Student: A lone histidine sits just past a strand in our target, a DUF4280 domain-containing protein from Clostridium. What makes a 67-residue minibinder fit the site around it?

The target is: MAMTYVVDGAKIKCSKAIGESTLKKSDEWNLELHDKKMLTVADNKPDENVVPFKMCTSSKNPKVKESGNNQAPCKPVILKKWAKGKTDVYLKGELALNSECILSCMYGGIIKIIDDGQSE

The starting binder is: ERPVTLYLEDVATGQLYEFRFDGGSDTGRLDPPRLEVGTRFRVRSDNLDSRARRFFEKNNILFAIID

The two are predicted to dock like this:
Amino acid sequence: MAMTYVVDGAKIKCSKAIGESTLKKSDEWNLELHDKKMLTVADNKPDENVVPFKMCTSSKNPKVKESGNNQAPCKPVILKKWAKGKTDVYLKGELALNSECILSCMYGGIIKIIDDGQSE
Amino acid sequence: ERPVTLYLEDVATGQLYEFRFDGGSDTGRLDPPRLEVGTRFRVRSDNLDSRARRFFEKNNILFAIID
Repeated sequence: MAMTYVVDGAKIKCSKAIGESTLKKSDEWNLELHDKKMLTVADNKPDENVVPFKMCTSSKNPKVKESGNNQAPCKPVILKKWAKGKTDVYLKGELALNSECILSCMYGGIIKIIDDGQSE
Repeated sequence: ERPVTLYLEDVATGQLYEFRFDGGSDTGRLDPPRLEVGTRFRVRSDNLDSRARRFFEKNNILFAIID
């Protein structure tokens, strides 16, 4: 399968979450595909770029342990940029985000891109 | 402040795509089919508008070849 660039509105899934979520980019940006901002590996900020999933089920999340039903609202803890940026295209010095990139949450969730957002 | 239109040629296929630069928002827009990693463009302009050139240089956009 061809690797594609990822834009605002991309769909994501987390290995420790219920449901799908999205990526977003609302700050000023300088390159758009189909009127959607292109993302980079630095676009890893909870709420700002990574819309929280509905519920986290990770046992490493203390709120999940406290819940009594093994789930809690997703509040991602992300400390590293997206990995597997295998492109040589840079946007403002950051590697462009591609559809094979993965993002790690400190609660053990692996976030993957399931739709690059370009089809809209 | 006026939008600038130029064409990007896909180096591998020869297909032309319209690139629109809006100097007011400092934003470039391209509307290809789903853009795949590895795609490269050549800027097709005899006289590249200086605002568009500055846009490419300022933002370090590396997938476009400027002659």

Tutor: These structures are computed rather than measured, so every effect on binding is a prediction too. Initially, binder Gly28 and Leu30 pair backbone to backbone with the target stretch from Asn30 to that histidine, His34. Binder Leu35 and Val37 lie against target Tyr5.

Student: The first step changes binder Asp26 to Asn, Gly28 to Ala and Ile66 to Val. What happens?

Tutor: Asp26 grazes target Trp29 and Asn30, Gly28 makes backbone hydrogen bonds with target Asn30 and Glu32, and Ile66 has no lasting contact. The variant is predicted to bind more weakly, with no reliable placement. Alanine's methyl may crowd the paired strands, though no change is isolated.

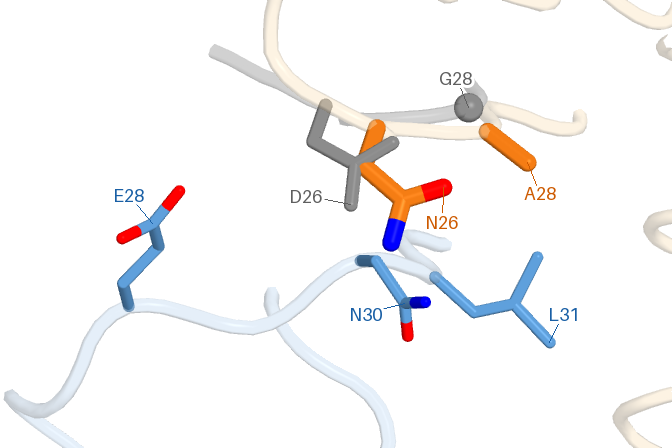
Gly28 to Ala and Asp26 to Asn near target Glu28, Asn30 and Leu31, with old side chains gray, new ones orange and target residues blue. Throughout, dashed lines are the polar contacts of just the one model drawn; the text goes by what most predictions agree on, which may be fewer bonds.

Student: What about Asp26 to Asn with Arg51 to Phe and Leu62 to Lys?

Tutor: Asp26 has those same light contacts, helical Arg51 has no steady partner, and Leu62 brushes target Asp88. This is a predicted loss. The pose is uncertain, so contacts cannot identify the cause.

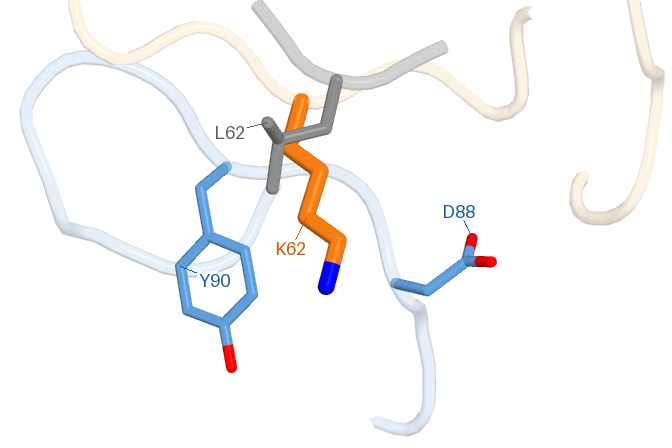
Leu62 to Lys beside target Asp88 and Tyr90.

Student: And Leu62 to Lys alone?

Tutor: Replacing that loop leucine at the edge of target Asp88 leaves predicted binding about the same. Lysine rests against Asp88 and pairs with its backbone, but forms no salt bridge. The start remains the working design.

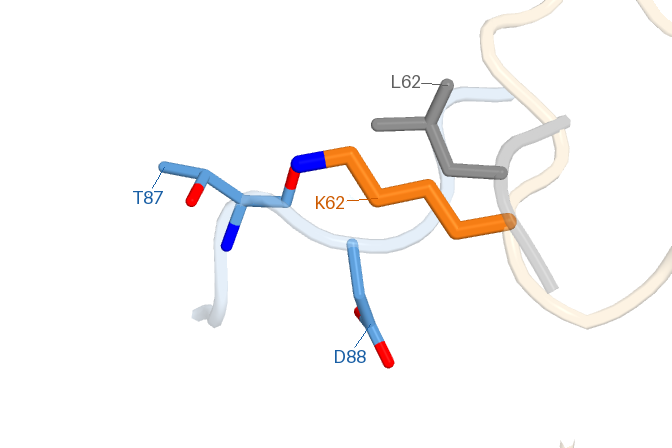
Leu62 to Lys near target Thr87 and Asp88, with the old binder overlaid on the new pose.

Student: Suppose Gly28 to Ala accompanies Leu62 to Lys.

Tutor: Gly28 pairs with target Asn30 and Glu32, while Leu62 skims target Asp88. The modelled interaction gets much weaker, and no dependable pose emerges. Since the lysine alone is neutral, alanine is the likely cause: this strand position may have no room for a side chain.

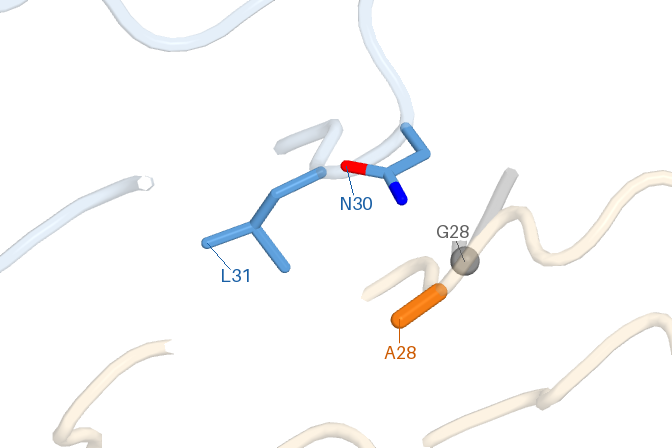
Gly28 to Ala beside target Asn30 and Leu31.

Student: How do Glu1 to Asp, Pro32 to Ile and Leu62 to Lys fare?

Tutor: Glu1 has no stable contact, Pro32's backbone hydrogen-bonds to target His34, and Leu62 brushes target Asp88. Together they bring a predicted gain and enter the working design. Ile32 lightly meets target Leu33 and His34, and Lys62 leans on target Asp88. Binder Phe19 now reaches target Leu31, and binder Thr27 settles against target Trp29 and Asn30. Removing proline may let the loop adjust, but the credit belongs to the group.

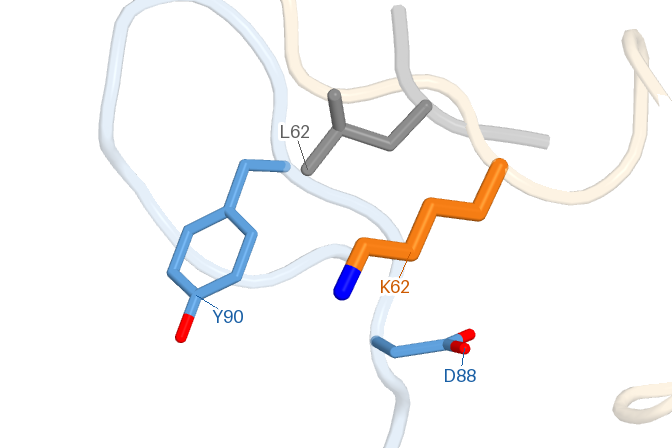
Leu62 to Lys with target Asp88 and Tyr90.

Student: Next come Asp26 to Tyr, Leu35 to Val and Glu36 to His.

Tutor: Asp26 grazes target Asn30, and Glu36 touches target Ala2. Leu35 nestles against target Tyr5 and Leu33, its backbone bonding to target Gln118. The predicted loss is large, leaving no trustworthy pose. Shorter valine may underfill that hydrophobic spot, although either other change could contribute.

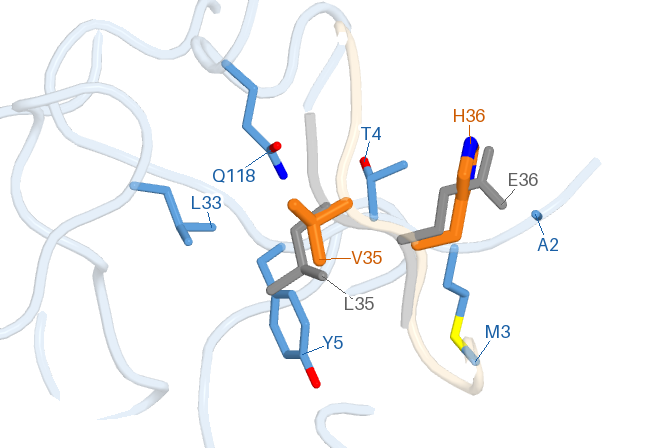
Leu35 to Val and Glu36 to His among target Ala2, Met3, Thr4, Tyr5, Leu33 and Gln118.

Student: What does Phe55 to Ser do in the helix?

Tutor: Phe55 only just reaches target Asn30. With serine, the design is predicted to bind more weakly. Ser55 finds no steady partner, and despite some new contacts elsewhere, binder Phe19 leaves target Leu31 and binder Asn59 loses its hydrogen bond to target Asn30. The ring may brace neighboring interface residues.

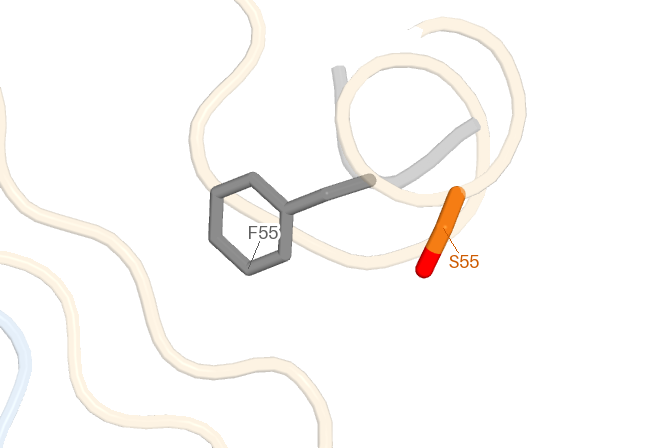
Phe55 to Ser, with the old binder overlaid on the new pose and no target residue close enough to draw.

Student: And Leu30 to Met?

Tutor: Leu30 pairs with the backbone of target Glu32 and His34 while its side chain meets target Leu33. The modelled interaction gets weaker. Methionine keeps the hydrogen bonds but loses the Leu33 contact, suggesting that branched leucine fits better than a flexible chain.

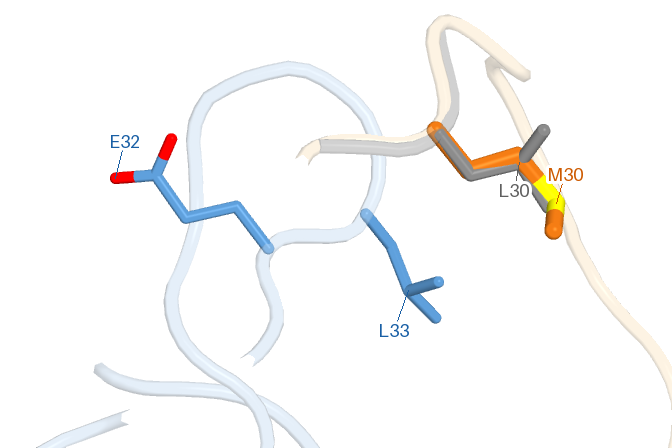
Leu30 to Met beside target Glu32 and Leu33.

Student: What if the change is Phe55 to Lys?

Tutor: Giving up the ring's glancing contact with target Asn30 again brings a predicted loss. Lysine holds no target contact, and binder Thr27 stops resting on target Trp29 and Asn30. Neither a small polar residue nor a long charged one seems to replace the ring's support.

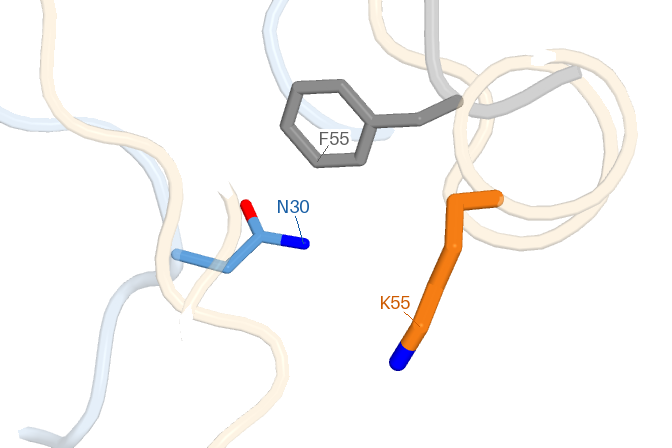
Phe55 to Lys near target Asn30.

Student: How about Gly23 to Pro?

Tutor: Gly23 lies in a loop without steady target contact. The variant is predicted to bind more tightly and becomes the working design. Proline has no partner either, but binder Asn59 gains a backbone hydrogen bond with target Tyr90. Proline may stiffen the loop in a useful shape, an indirect effect the contacts cannot establish.

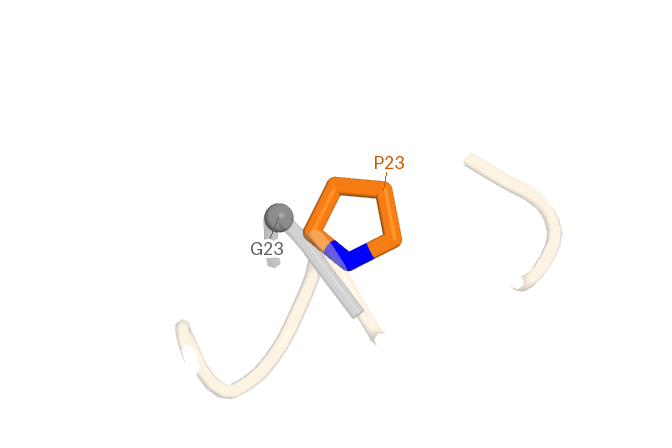
Gly23 to Pro, with no target residue near enough to show.

Student: What follows from Asp31 to Glu?

Tutor: Asp31 hydrogen-bonds to target His34. Lengthening it weakens the modelled interaction. Glutamate keeps that bond, and binder Arg29 even adds contact with target Asp35, so the contacts leave this unexplained.

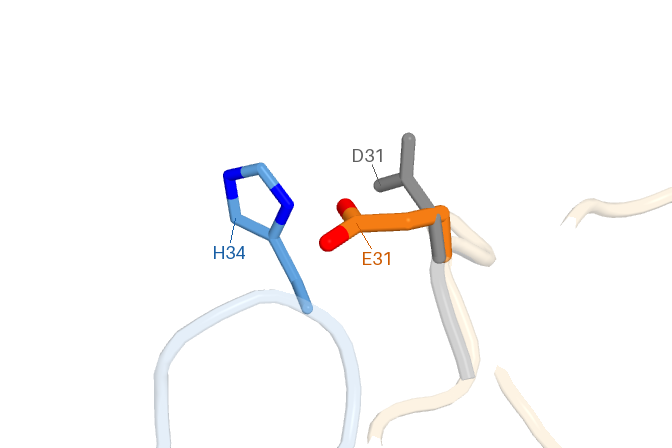
Asp31 to Glu beside target His34.

Student: And Ala64 to Pro with Ile66 to Val?

Tutor: Neither tail residue consistently touches the target beforehand. This step is a predicted gain, and both changes are kept. Pro64 sits against target Val89, while Val66 stays unengaged. Binder Asn60 gains backbone bonds with target Lys92 and Gly93 as binder Asn59 loses its bonds to target Tyr90 and Lys92. Proline may help realign this segment, though its effect is not separated from valine's.

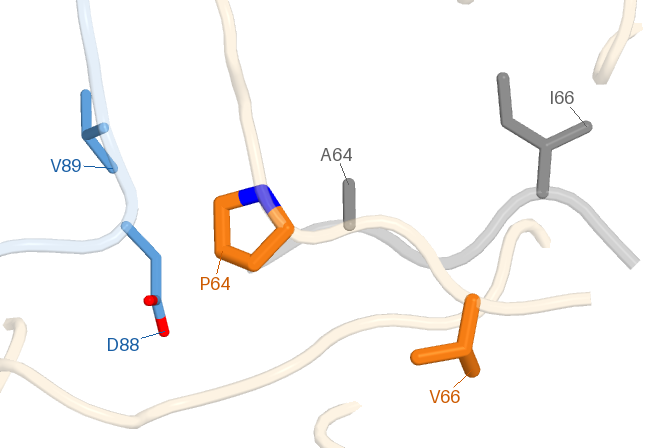
Ala64 to Pro and Ile66 to Val, with target Asp88 and Val89.

Student: Does Gly38 to Leu matter?

Tutor: This loop glycine skims target Tyr5 and Asp88. Predicted binding is essentially unchanged, so glycine stays. Binder Arg40 gains a salt bridge with target Asp88, but leucine itself apparently finds nothing to grip.

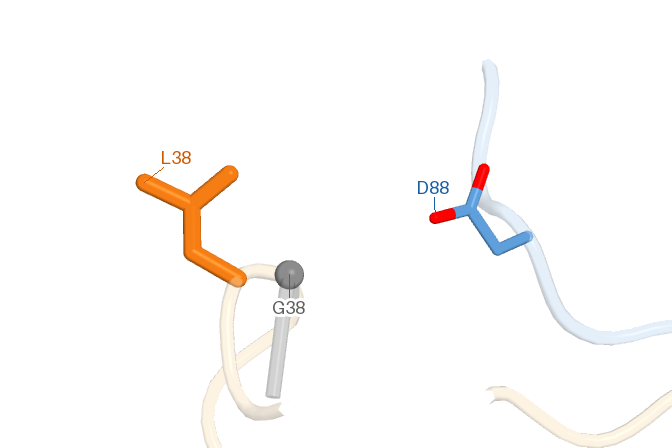
Gly38 to Leu near target Asp88.

Student: Consider Arg29 to Gln, Arg34 to Phe and Ile61 to Phe.

Tutor: Arg29 forms a salt bridge with target Glu32 and touches target His34 and Asp35. Arg34 bridges to target Asp116, and Ile61 meets target Leu31. The combination is predicted to bind more weakly. Gln29 hydrogen-bonds to target Glu32 and Asp35, Phe34 lies on target Thr4 and Gln118, and Phe61 spreads across target Trp29, Asn30, Leu31, Leu91 and Lys92. Both salt bridges disappear, which may outweigh the added packing.

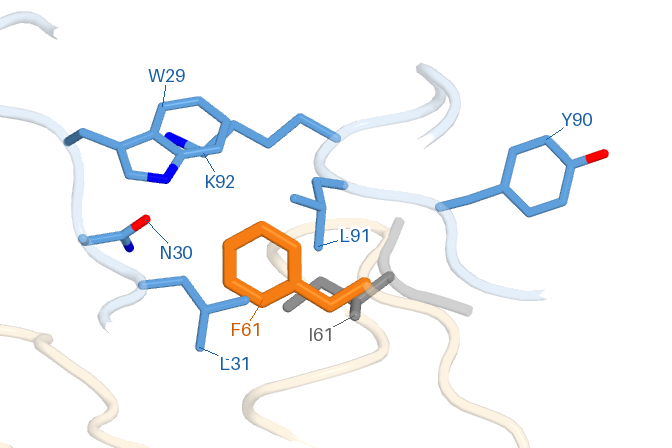
Ile61 to Phe among target Trp29, Asn30, Leu31, Tyr90, Leu91 and Lys92.

Student: What about Lys62 to Thr?

Tutor: Lys62 by now rests on target Tyr90 and pairs with its backbone. The modelled interaction gets stronger, so threonine joins the working design. It preserves both contacts, while binder Asp26 gains contact with target Lys92 and binder Leu30 slips off target Leu33. Threonine's preference for an extended backbone may steady the pairing.

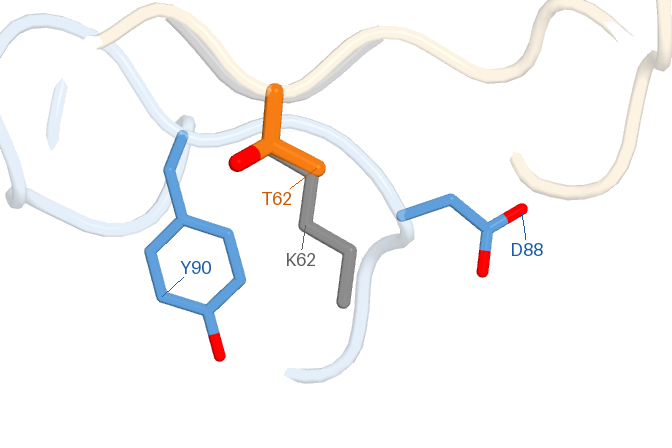
Lys62 to Thr beside target Asp88 and Tyr90.

Student: And Arg34 to Lys?

Tutor: Arg34 has its salt bridge to target Asp116 and a hydrogen bond to the backbone of target Gln118. Predicted binding holds level, and arginine stays. Lysine retains the bridge and touches Gln118, suggesting that either positive side chain serves.

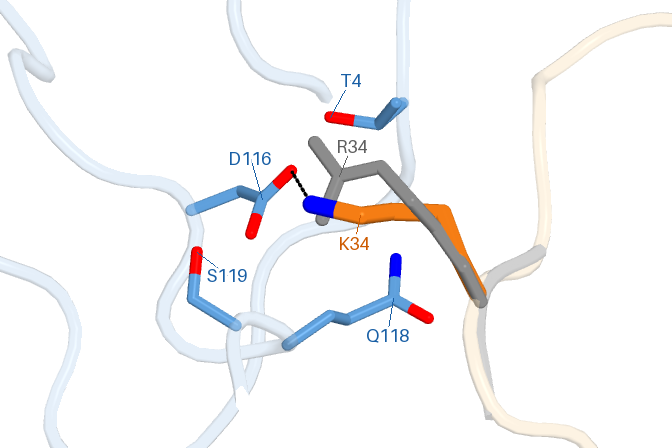
Arg34 to Lys near target Thr4, Asp116, Gln118 and Ser119.

Student: Which design comes out best overall?

Tutor: The one carrying Asp1, Pro23, Ile32, Thr62, Pro64 and Val66. It has a confidently modelled interface and is predicted to bind far more tightly than the start.

Its sequence is: DRPVTLYLEDVATGQLYEFRFDPGSDTGRLDIPRLEVGTRFRVRSDNLDSRARRFFEKNNITFPIVD

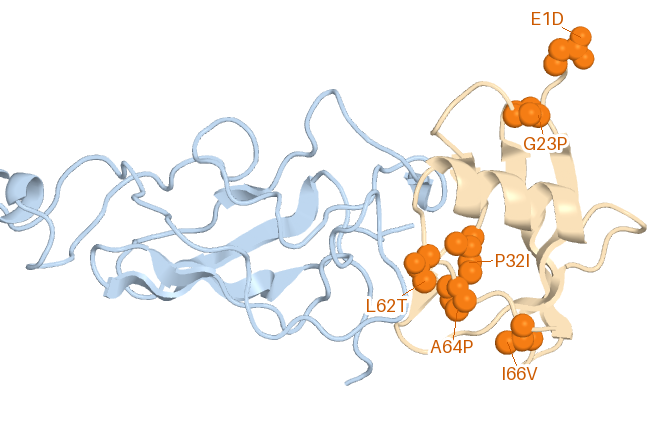
The whole final complex, with the target pale blue, the binder pale orange and side chains that differ from the start as orange spheres.

Student: So what does this target want from a binder?

Tutor: The predictions favor backbone pairing along three target stretches. Binder Gly28 and Leu30 follow target Asn30 through His34, binder Leu35 and Val37 follow target Met3 through Tyr5, and binder Asn60 and Thr62 follow target Tyr90 through Lys92.

Around those bonds, they favor hydrophobic binder side chains: Leu35 against target Tyr5 and Leu33, Phe63 against target Leu31 and Val89, and Pro64 beside that valine. Positive charges at binder positions 29 and 34 suit target Glu32 and Asp116, and binder Asp31 is preferred over glutamate beside target His34. In the binder, Pro23 and Phe55 seem to help indirectly.

They argue against adding a side chain at binder position 28, putting methionine at 30 or making 55 polar. More tentatively, since those changes come in groups, they discourage shortening binder Leu35 or trading salt bridges for aromatic bulk.